Designing a minibinder against a bacterial tyrosine phosphatase domain

The surface that the binder covers on this target is part greasy and part charged. An exposed strand, running from G53 to L59 of the target, offers the side chains of F55, L57 and L59 and a backbone edge that another strand can pair with. Beside it lie loop residues L47, P48 and L50, and on the other flank helix residues R80, L84, R87, C88 and T91, with E93 just beyond. The target is a tyrosine specific protein phosphatases domain-containing protein from Bacteria, and enzymes of this family typically remove phosphate from tyrosine.

Target sequence: MRQKDAHSHTGQPIQVGPYTIYVAGAMHLDPDILSEFDVLIPLTEQLPPLGIGNFFLVLSAQLPDFGGVPDDWVEFLCGRVIPLLARCHQTGERVLCFCTAGHGRTGTLLASLIAILETEEETPDPIAAVRERHCHHAVETMAQAEGIFSLRGREVPSQYLNLR

The binder is a 76-residue minibinder. Its first helix lays E14, I15, F18 and I22 near the target's F55 and L57. A loop follows, with Y24, E26 and Y27 near the target's R87, and then a strand, residues 30 to 35, that pairs with the target's exposed strand.

Starting binder sequence: MSEEEKEDEKIIEEIKEFLKRIYYPEYGNLILAKAQNGKLVIEAEVEYDPETNSLYVSATRVDSKKPKTLRFRVKL

Backbone model:
């Protein structure tokens, strides 16, 4: 399967339900890229070097490197992230989500949003969806997969049981 | 007023202008950040008060050798 080279880690748009969220790995961010965004969702403990003279709104969604999702994940996504995405969709403001490489934690956020915002009929497998829309390597651990599928009340499908 | 106080007032007005343009109550409590020359220079906690439709802002100048927190309100 071919990597989607143009958009996997450099601030590319990803569809989650009716909304667009931009995603990147922090190692690929620079001030020019960051200046295109008004709202940041860092999944890491520290912000990257930021752009020149710009203010940003930051909604922190720090996820553990090796864990799954926080206990309040549904409340955070439904109460904080989705309302922010919905408003930004109305205003045309751009939201950038990132972690170090843009694979595991970013993929987990995206797949979780897909699991909530898209029906099982539309998108039966949120991990497969984020791997197609963002990056083939999205969602790196079993704990991440468990967090995603628990949003739909499902066990992790057998094809993912080899995750670490 | 001192040069430091003039700089503080400028920072406060810049934050107010930005928040009035960008912030919506749906966002809830957030962080505001400002970068300059590739480095973080301001970090602020932003809390929404629905009773007054205003924001409480606690902004820290993180680039100072002696960090200082500025607290103010922004009426939306």
């Amino acid at each position: 399967m071919r990597q989607k080279d143009a958009h996997s880690h450099t601030g590319q748009p990803i569809q989650v339900g009716p909304y667009t969220i931009y995603v990147a790995g922090a190692m690929h961010l620079d001030p020019d890229i960051l200046s295109e965004f008004d709202v940041l969702i860092p999944l890491t403990e520290q912000l990257p070097p930021l752009g020149i003279g710009n203010f940003f709104l930051v909604l922190s969604a720090q996820l553990p490197d090796f864990g799954g999702v926080p206990d309040d994940w549904v409340e955070f996504l439904c109460g904080r992230v989705i309302p922010l995405l919905a408003r930004c969709h109305q205003t045309g403001e751009r939201v950038l989500c990132f972690c170090t490489a843009g694979h595991g934690r970013t993929g987990t956020l995206l797949a979780s949003l897909i699991a909530i915002l898209e029906t099982e009929e539309e998108t039966p497998d949120p991990i497969a969806a984020v791997r197609e829309r963002h990056c083939h390597h999205a969602v790196e651990t079993m704990a991440q997969a468990e967090g995603i599928f628990s949003l739909r009340g499902r066990e992790v499908p057998s094809q993912y049981l080899n995750l670490r | 007023m001192s040069e430091e106080e003039k700089e503080d007032e400028k920072i406060i007005e810049e934050i107010k202008e930005f928040l009035k343009r960008i912030y919506y109550p749906e966002y809830g409590n957030l962080i505001l950040a400002k970068a300059q020359n590739g480095k973080l220079v301001i970090e602020a906690e932003v809390e929404y008060d629905p009773e007054t439709n205003s924001l409480y802002v606690s902004a820290t100048r993180v680039d100072s050798k002696k960090p200082k927190t500025l607290r103010f309100r922004v009426k939306l």

All structures and outcomes here are computed: a structure prediction model scored each interface, and nothing was measured in the lab. Each variant is compared with the parent, the best design so far, and replaces it only if it is superior by the score. The starting design is the first parent.

The first variant combines three binder mutations: E to W at position 26, L to F at position 30 and A to M at position 33. In the parent, E26 forms a salt bridge with the target's R87, L30 packs against L57 and L59, and the backbone of A33 pairs with that of F56. The variant is inferior by the score. The model gives no reliable placement for the new side chains. One likely cost is the salt bridge, since tryptophan has no charge to offer R87, but the three mutations cannot be separated.

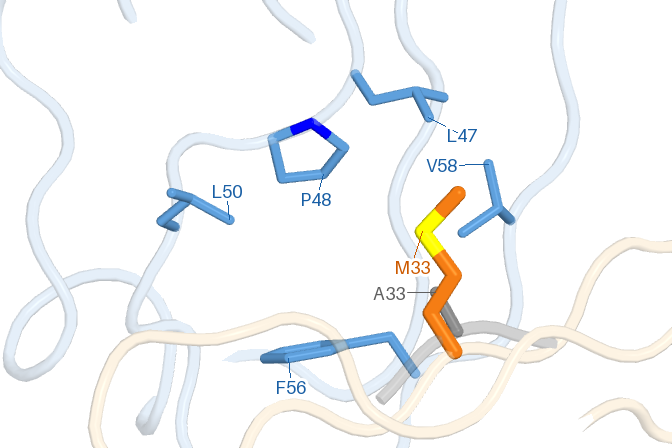
Close-up of A33M in the binder, with the old side chain gray, the new one orange and target residues L47, P48, L50, F56 and V58 blue. Dashes in these pictures mark polar contacts in a single prediction; a bond that most other predictions lack is treated as absent in the text.

Next comes a single mutation, E to Y at position 14. E14 sits on the first helix and rests against the target's F55. This variant comes out far behind in the prediction. The pose of Y14 is too uncertain to read contacts from. Perhaps the bulkier ring does not fit where glutamate did, though the contacts cannot confirm it.

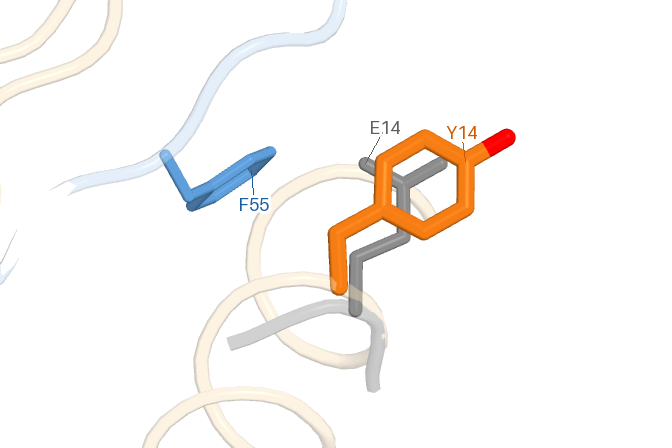
Close-up of E14Y in the binder, with target residue F55.

The third variant carries Y to Q at position 27, K to Q at position 34 and A to T at position 35. Y27 is the busiest loop residue: it packs against the target's L57, L84, R87 and C88, hydrogen-bonds to E93, and uses its backbone to hydrogen-bond to R80. K34 lies against G53 and F55, while A35 touches L50 and pairs through its backbone with G53. Together the mutations are predicted to be harmful. No dependable pose emerges for the new residues. Glutamine lacks the aromatic ring of tyrosine, which may be part of the loss.

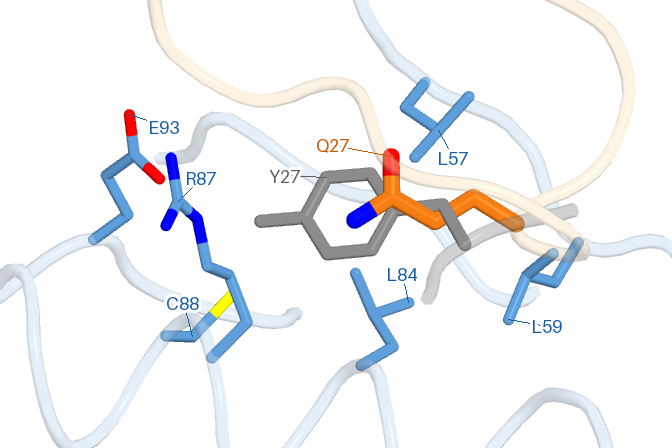
Close-up of Y27Q in the binder, with target residues L57, L59, L84, R87, C88 and E93.

Another variant pairs Y to E at position 27 with K to E at position 34 and L to H at position 40. The parent's Y27 and K34 make the contacts just described, and L40, on the second strand, only grazes the target's L50. This combination is expected to hurt. Its interface is not modelled with confidence. Glutamate, like glutamine, gives up the ring at position 27, a plausible but unproven cause.

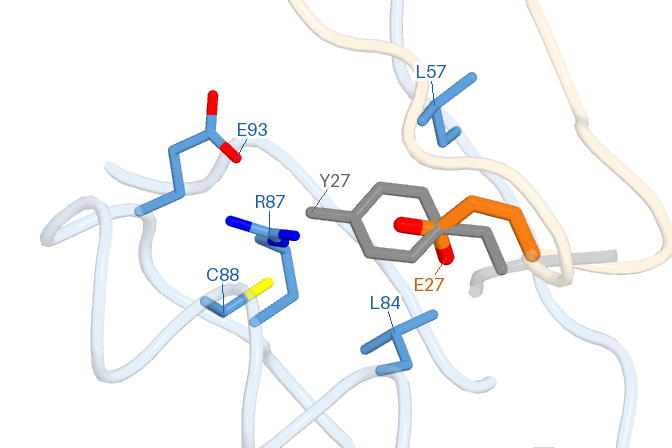
Close-up of Y27E in the binder, laid onto the earlier design's pose, with target residues L57, L84, R87, C88 and E93.

At position 24, Y to M is tried alone. Y24, in the loop, packs against the target's R87 and T91. The variant comes out behind in the prediction. Where M24 would settle is unclear. Methionine is greasy but not aromatic, so the missing ring may matter beside R87.

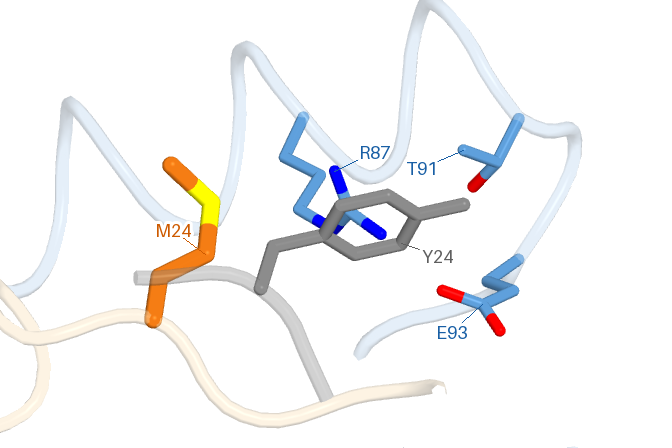
Close-up of Y24M in the binder, with target residues R87, T91 and E93.

The following variant changes Y to I at position 27, L to I at position 32 and A to S at position 33. In the parent, Y27 fills its place among L57, L84, R87 and C88, L32 packs against the target's F55, and A33 contributes its backbone pairing with F56. By the score, the variant is inferior. The model is unsure of all three new side chains. Isoleucine keeps the greasy character at position 27 but not the ring, which may contribute; the other two mutations may too.

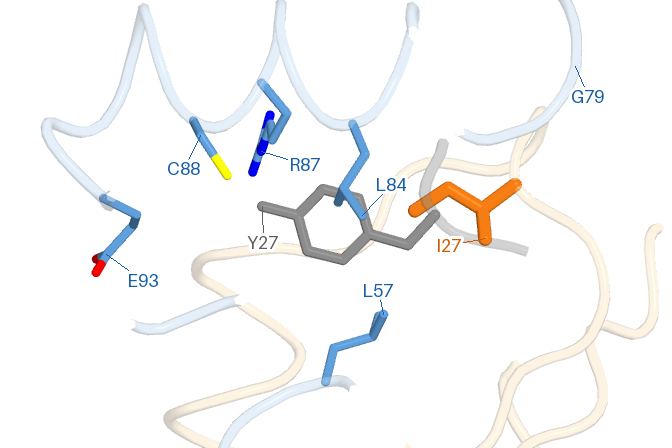
Close-up of Y27I in the binder, with target residues L57, G79, L84, R87, C88 and E93.

Y to V at position 27 now stands alone, replacing the same tyrosine with its packing and its hydrogen bonds to R80 and E93. It is predicted to be harmful. V27 has no trustworthy pose, but here the loss belongs to position 27 itself. Valine is smaller, and has neither a ring nor a hydroxyl, so it probably fills less of the space.

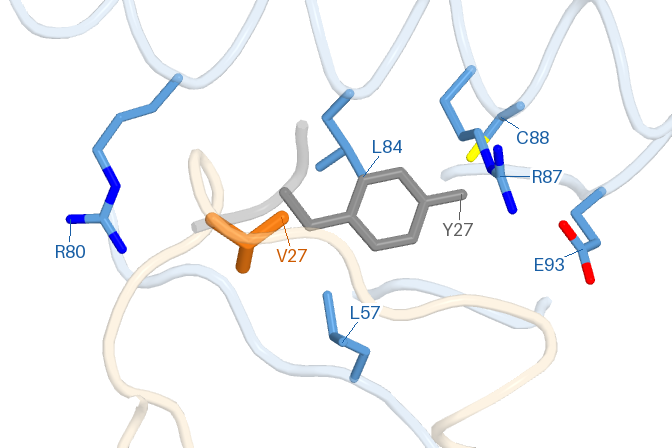
Close-up of Y27V in the binder, with target residues L57, R80, L84, R87, C88 and E93.

The next variant joins F to Y at position 18, N to D at position 29 and A to S at position 35. F18 packs against the target's F55, F56 and L57; the backbone of N29 hydrogen-bonds to R80; A35 touches L50 and pairs with G53. This variant is superior by the score, and it becomes the parent with all three mutations. Y18 still packs against F55 and L57, and its side chain hydrogen-bonds to the backbone of F55. D29 keeps its backbone bond to R80. S35 keeps the parent's contacts and adds side-chain hydrogen bonds to the backbone of L50 and G51. The added polar groups plausibly help, but the credit cannot be divided among the three.

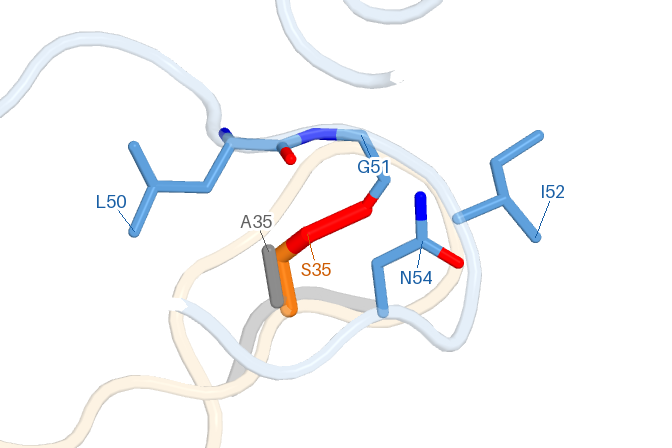
Close-up of A35S in the binder, with target residues L50, G51, I52 and N54.

On this new parent, Y to F at position 23, A to W at position 33 and A to V at position 44 are combined. Y23 and A44 have no steady contact with the target, and A33 offers only its backbone pairing with F56. The variant comes out behind in the prediction. W33 packs against L47 and keeps the pairing, but Y18 loses its hydrogen bond to F55, E26 its contact with P83, and Y27 its contact with C88. These losses may outweigh the new contact, though they do not show which mutation is responsible.

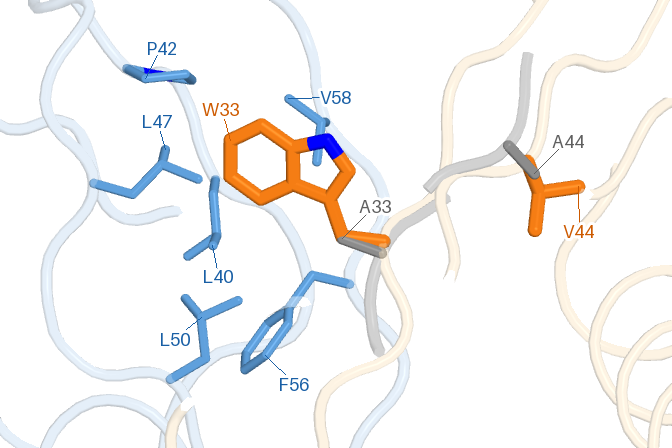
Close-up of A33W and A44V in the binder, with target residues L40, P42, L47, L50, F56 and V58.

A single mutation, N to D at position 37, comes next. N37 is a loop residue that makes only slight contact with the target's I52. The mutation is predicted to be harmless, with the score about the same, and the parent is kept. D37 makes the same slight contact, so there is little here for the added charge to change.

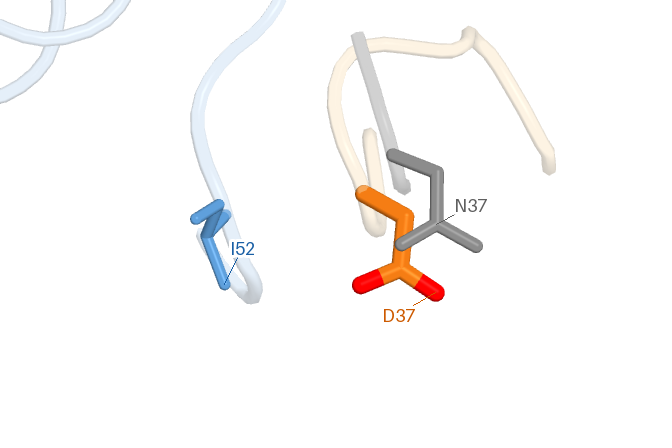
Close-up of N37D in the binder, with target residue I52.

Three neighbors change in the next variant: Y to Q at position 27, G to R at position 28 and I to F at position 31. Y27 has its usual packing, G28 only brushes the target's R80, and I31 packs against V58 while pairing with it through the backbone. The variant is far inferior by the score, and the new residues are not placed with confidence. An arginine at position 28 would bring positive charge close to the target's R80, and repulsion may contribute.

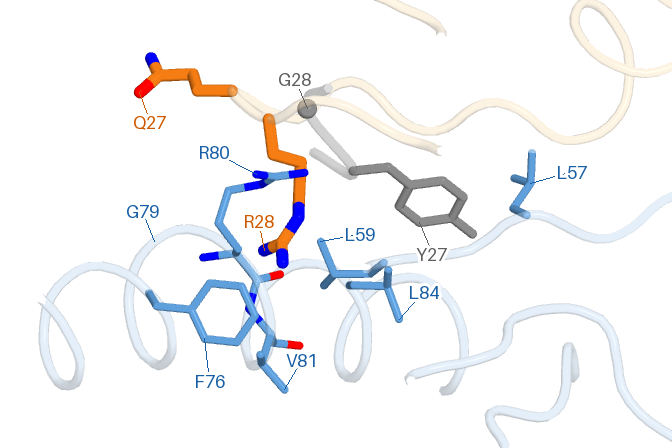
Close-up of Y27Q and G28R in the binder, laid onto the earlier design's pose, with target residues L57, L59, F76, G79, R80, V81 and L84.

A to W at position 33 is now tried by itself. The parent's A33 pairs through its backbone with the target's F56, and its small side chain makes no listed contact. The variant comes out far ahead in the prediction, so W33 joins Y18, D29 and S35 in the parent. The indole packs against L40, L47, P48, F56 and V58, and the backbone pairing remains. Elsewhere, I22 gains a contact with D38, and S35 gains hydrogen bonds to the backbone of N54. A large aromatic side chain probably suits this greasy patch. Since the same mutation fared worse alongside Y23F and A44V, that pair appears to carry a cost.

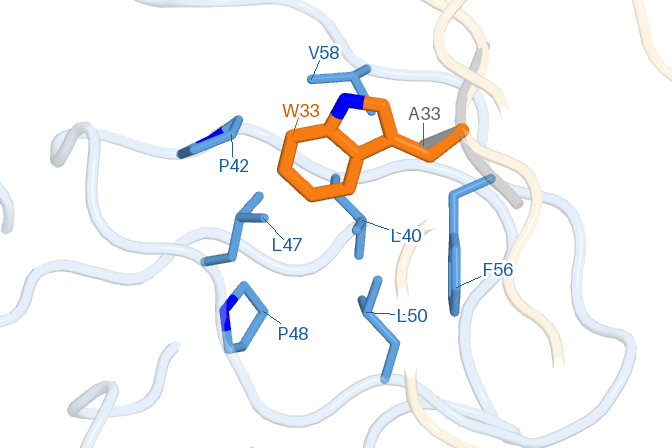
Close-up of A33W in the binder, with target residues L40, P42, L47, P48, L50, F56 and V58.

The helix is revisited with L to W at position 19. L19 makes only slight contact with the target's L57. This variant is expected to hurt, and badly. The model cannot settle on a pose for W19. Tryptophan is much larger than leucine, and may not fit here.

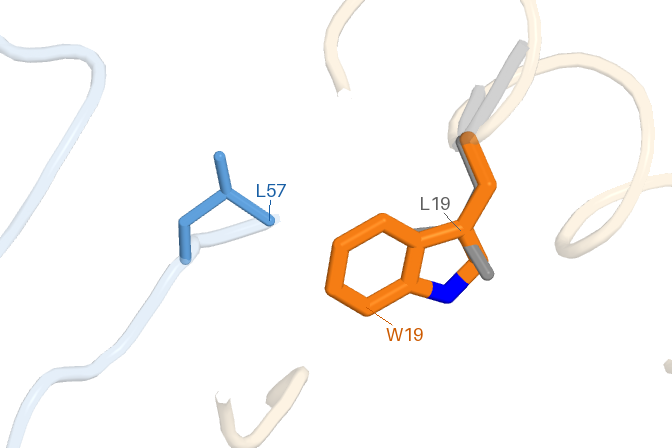
Close-up of L19W in the binder, with target residue L57.

Y to F at position 27, L to K at position 32 and L to I at position 40 are then combined. Y27 packs against L57, L84, R87 and C88 of the target, L32 against F55 and L57, and L40 against L47 and L50. The variant comes out far behind in the prediction, with no dependable pose for the new residues. Lysine at position 32 puts a charge where a greasy side chain had packed, a likely contributor, but the effect of F27 remains hidden.

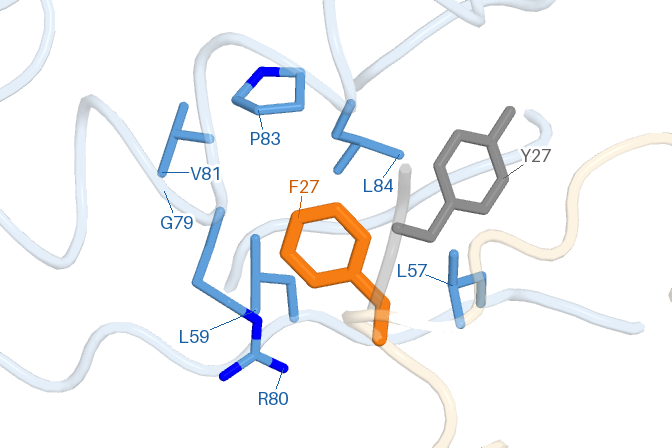
Close-up of Y27F in the binder, with target residues L57, L59, G79, R80, V81, P83 and L84.

Next, S to F at position 35. S35 touches the target's L50, its side chain hydrogen-bonds to the backbone of G51 and N54, and its own backbone pairs with G53 and N54. The variant is inferior by the score. F35 packs against L50 and F56 and still pairs with N54, but the other hydrogen bonds are gone, W33 loses F56, and L40 loses L50. Phenylalanine has no hydroxyl to replace the serine's bonds, which probably matters.

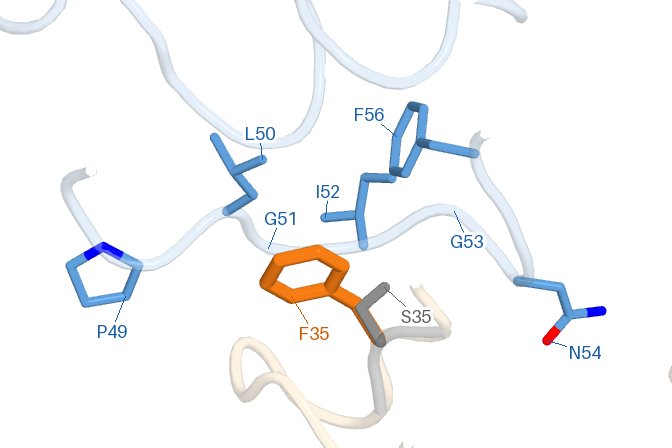
Close-up of S35F in the binder, with target residues P49, L50, G51, I52, G53, N54 and F56.

K to L at position 34 follows. K34 packs against the target's F55. The mutation is predicted to be harmful. L34 still packs against F55, while G38 of the binder loses its backbone pairing with G51. Since the direct contact survives, the loss of lysine's positive charge may be what counts.

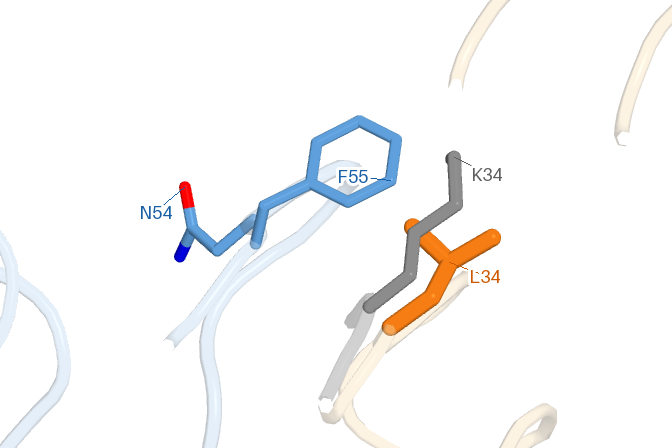
Close-up of K34L in the binder, with target residues N54 and F55.

Position 19 returns with L to F, replacing the leucine that lightly touches L57. The variant comes out behind in the prediction. F19 packs more firmly against L57, but I22 loses D38 and L32 loses L57. The larger ring may disturb its neighbors more than it helps.

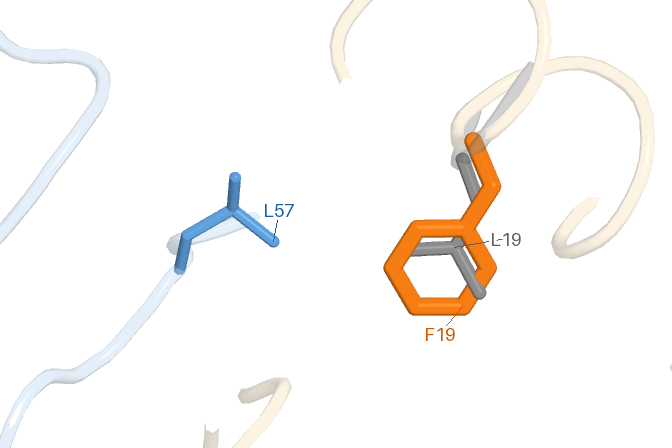
Close-up of L19F in the binder, with target residue L57.

The same leucine is then changed from L to S. This, too, is expected to hurt. S19 has no steady contact with the target, and I22 again loses D38. Serine is small and polar, so it probably cannot replace leucine's greasy bulk.

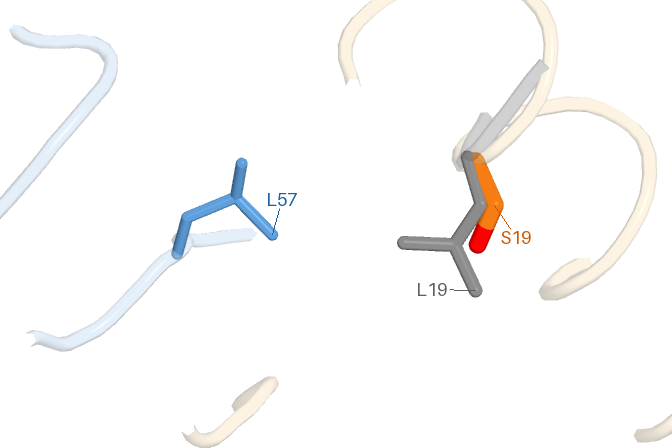
Close-up of L19S in the binder, with target residue L57.

At position 24, Y to E replaces the tyrosine that packs against R87 and T91. By the score the variant is inferior. E24 keeps both contacts and adds a salt bridge with R87, yet G38 loses its pairing with G51. As with methionine, the aromatic ring is gone, and the new charge does not seem to make up for it.

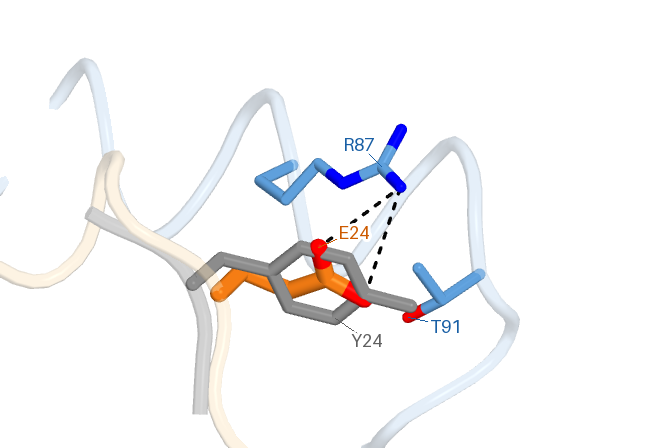
Close-up of Y24E in the binder, with target residues R87 and T91.

The best design overall is therefore the parent carrying Y18, D29, W33 and S35, predicted to be far superior to the starting design.

Final binder sequence: MSEEEKEDEKIIEEIKEYLKRIYYPEYGDLILWKSQNGKLVIEAEVEYDPETNSLYVSATRVDSKKPKTLRFRVKL

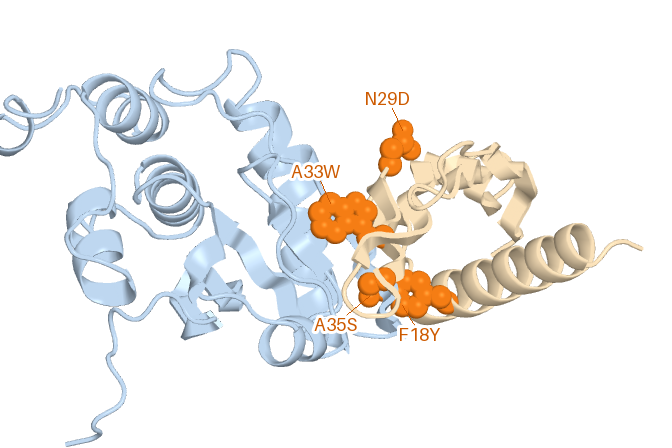
The whole final complex, with the target pale blue, the binder pale orange and the side chains that differ from the start shown as orange spheres.

What does this target want from a binder? The predictions favor a strand that pairs with the target's exposed edge through residues 31, 33 and 35, with side chains matched to what lies beside each. Position 33 favors a large aromatic: tryptophan alone gives a large predicted gain, whereas methionine and serine were seen only in losing combinations. Position 35 favors a small side chain that can hydrogen-bond, and serine is preferred to phenylalanine there. Its advantage over alanine was seen only together with Y18 and D29, so it stays tentative.

In the loop, the predictions favor tyrosine at positions 24 and 27, against R87 and its neighbors. At 24, methionine and glutamate each fall behind alone. At 27, valine does so alone, while glutamine, glutamate, isoleucine and phenylalanine fell behind only in company. E26, with its salt bridge to R87, looks worth keeping, though it was tested only in a group.

On the helix, leucine is favored at position 19 over larger or smaller replacements, and glutamate over tyrosine at 14. Lysine is favored over leucine at 34, and greasy residues at 30, 31 and 32 look sensible on thinner evidence. Position 37 seems tolerant of aspartate. The things to avoid are trading away the loop tyrosines, giving up the hydrogen bonds of S35 for bulk, and assuming that a new contact, even a salt bridge, must improve the predicted interface.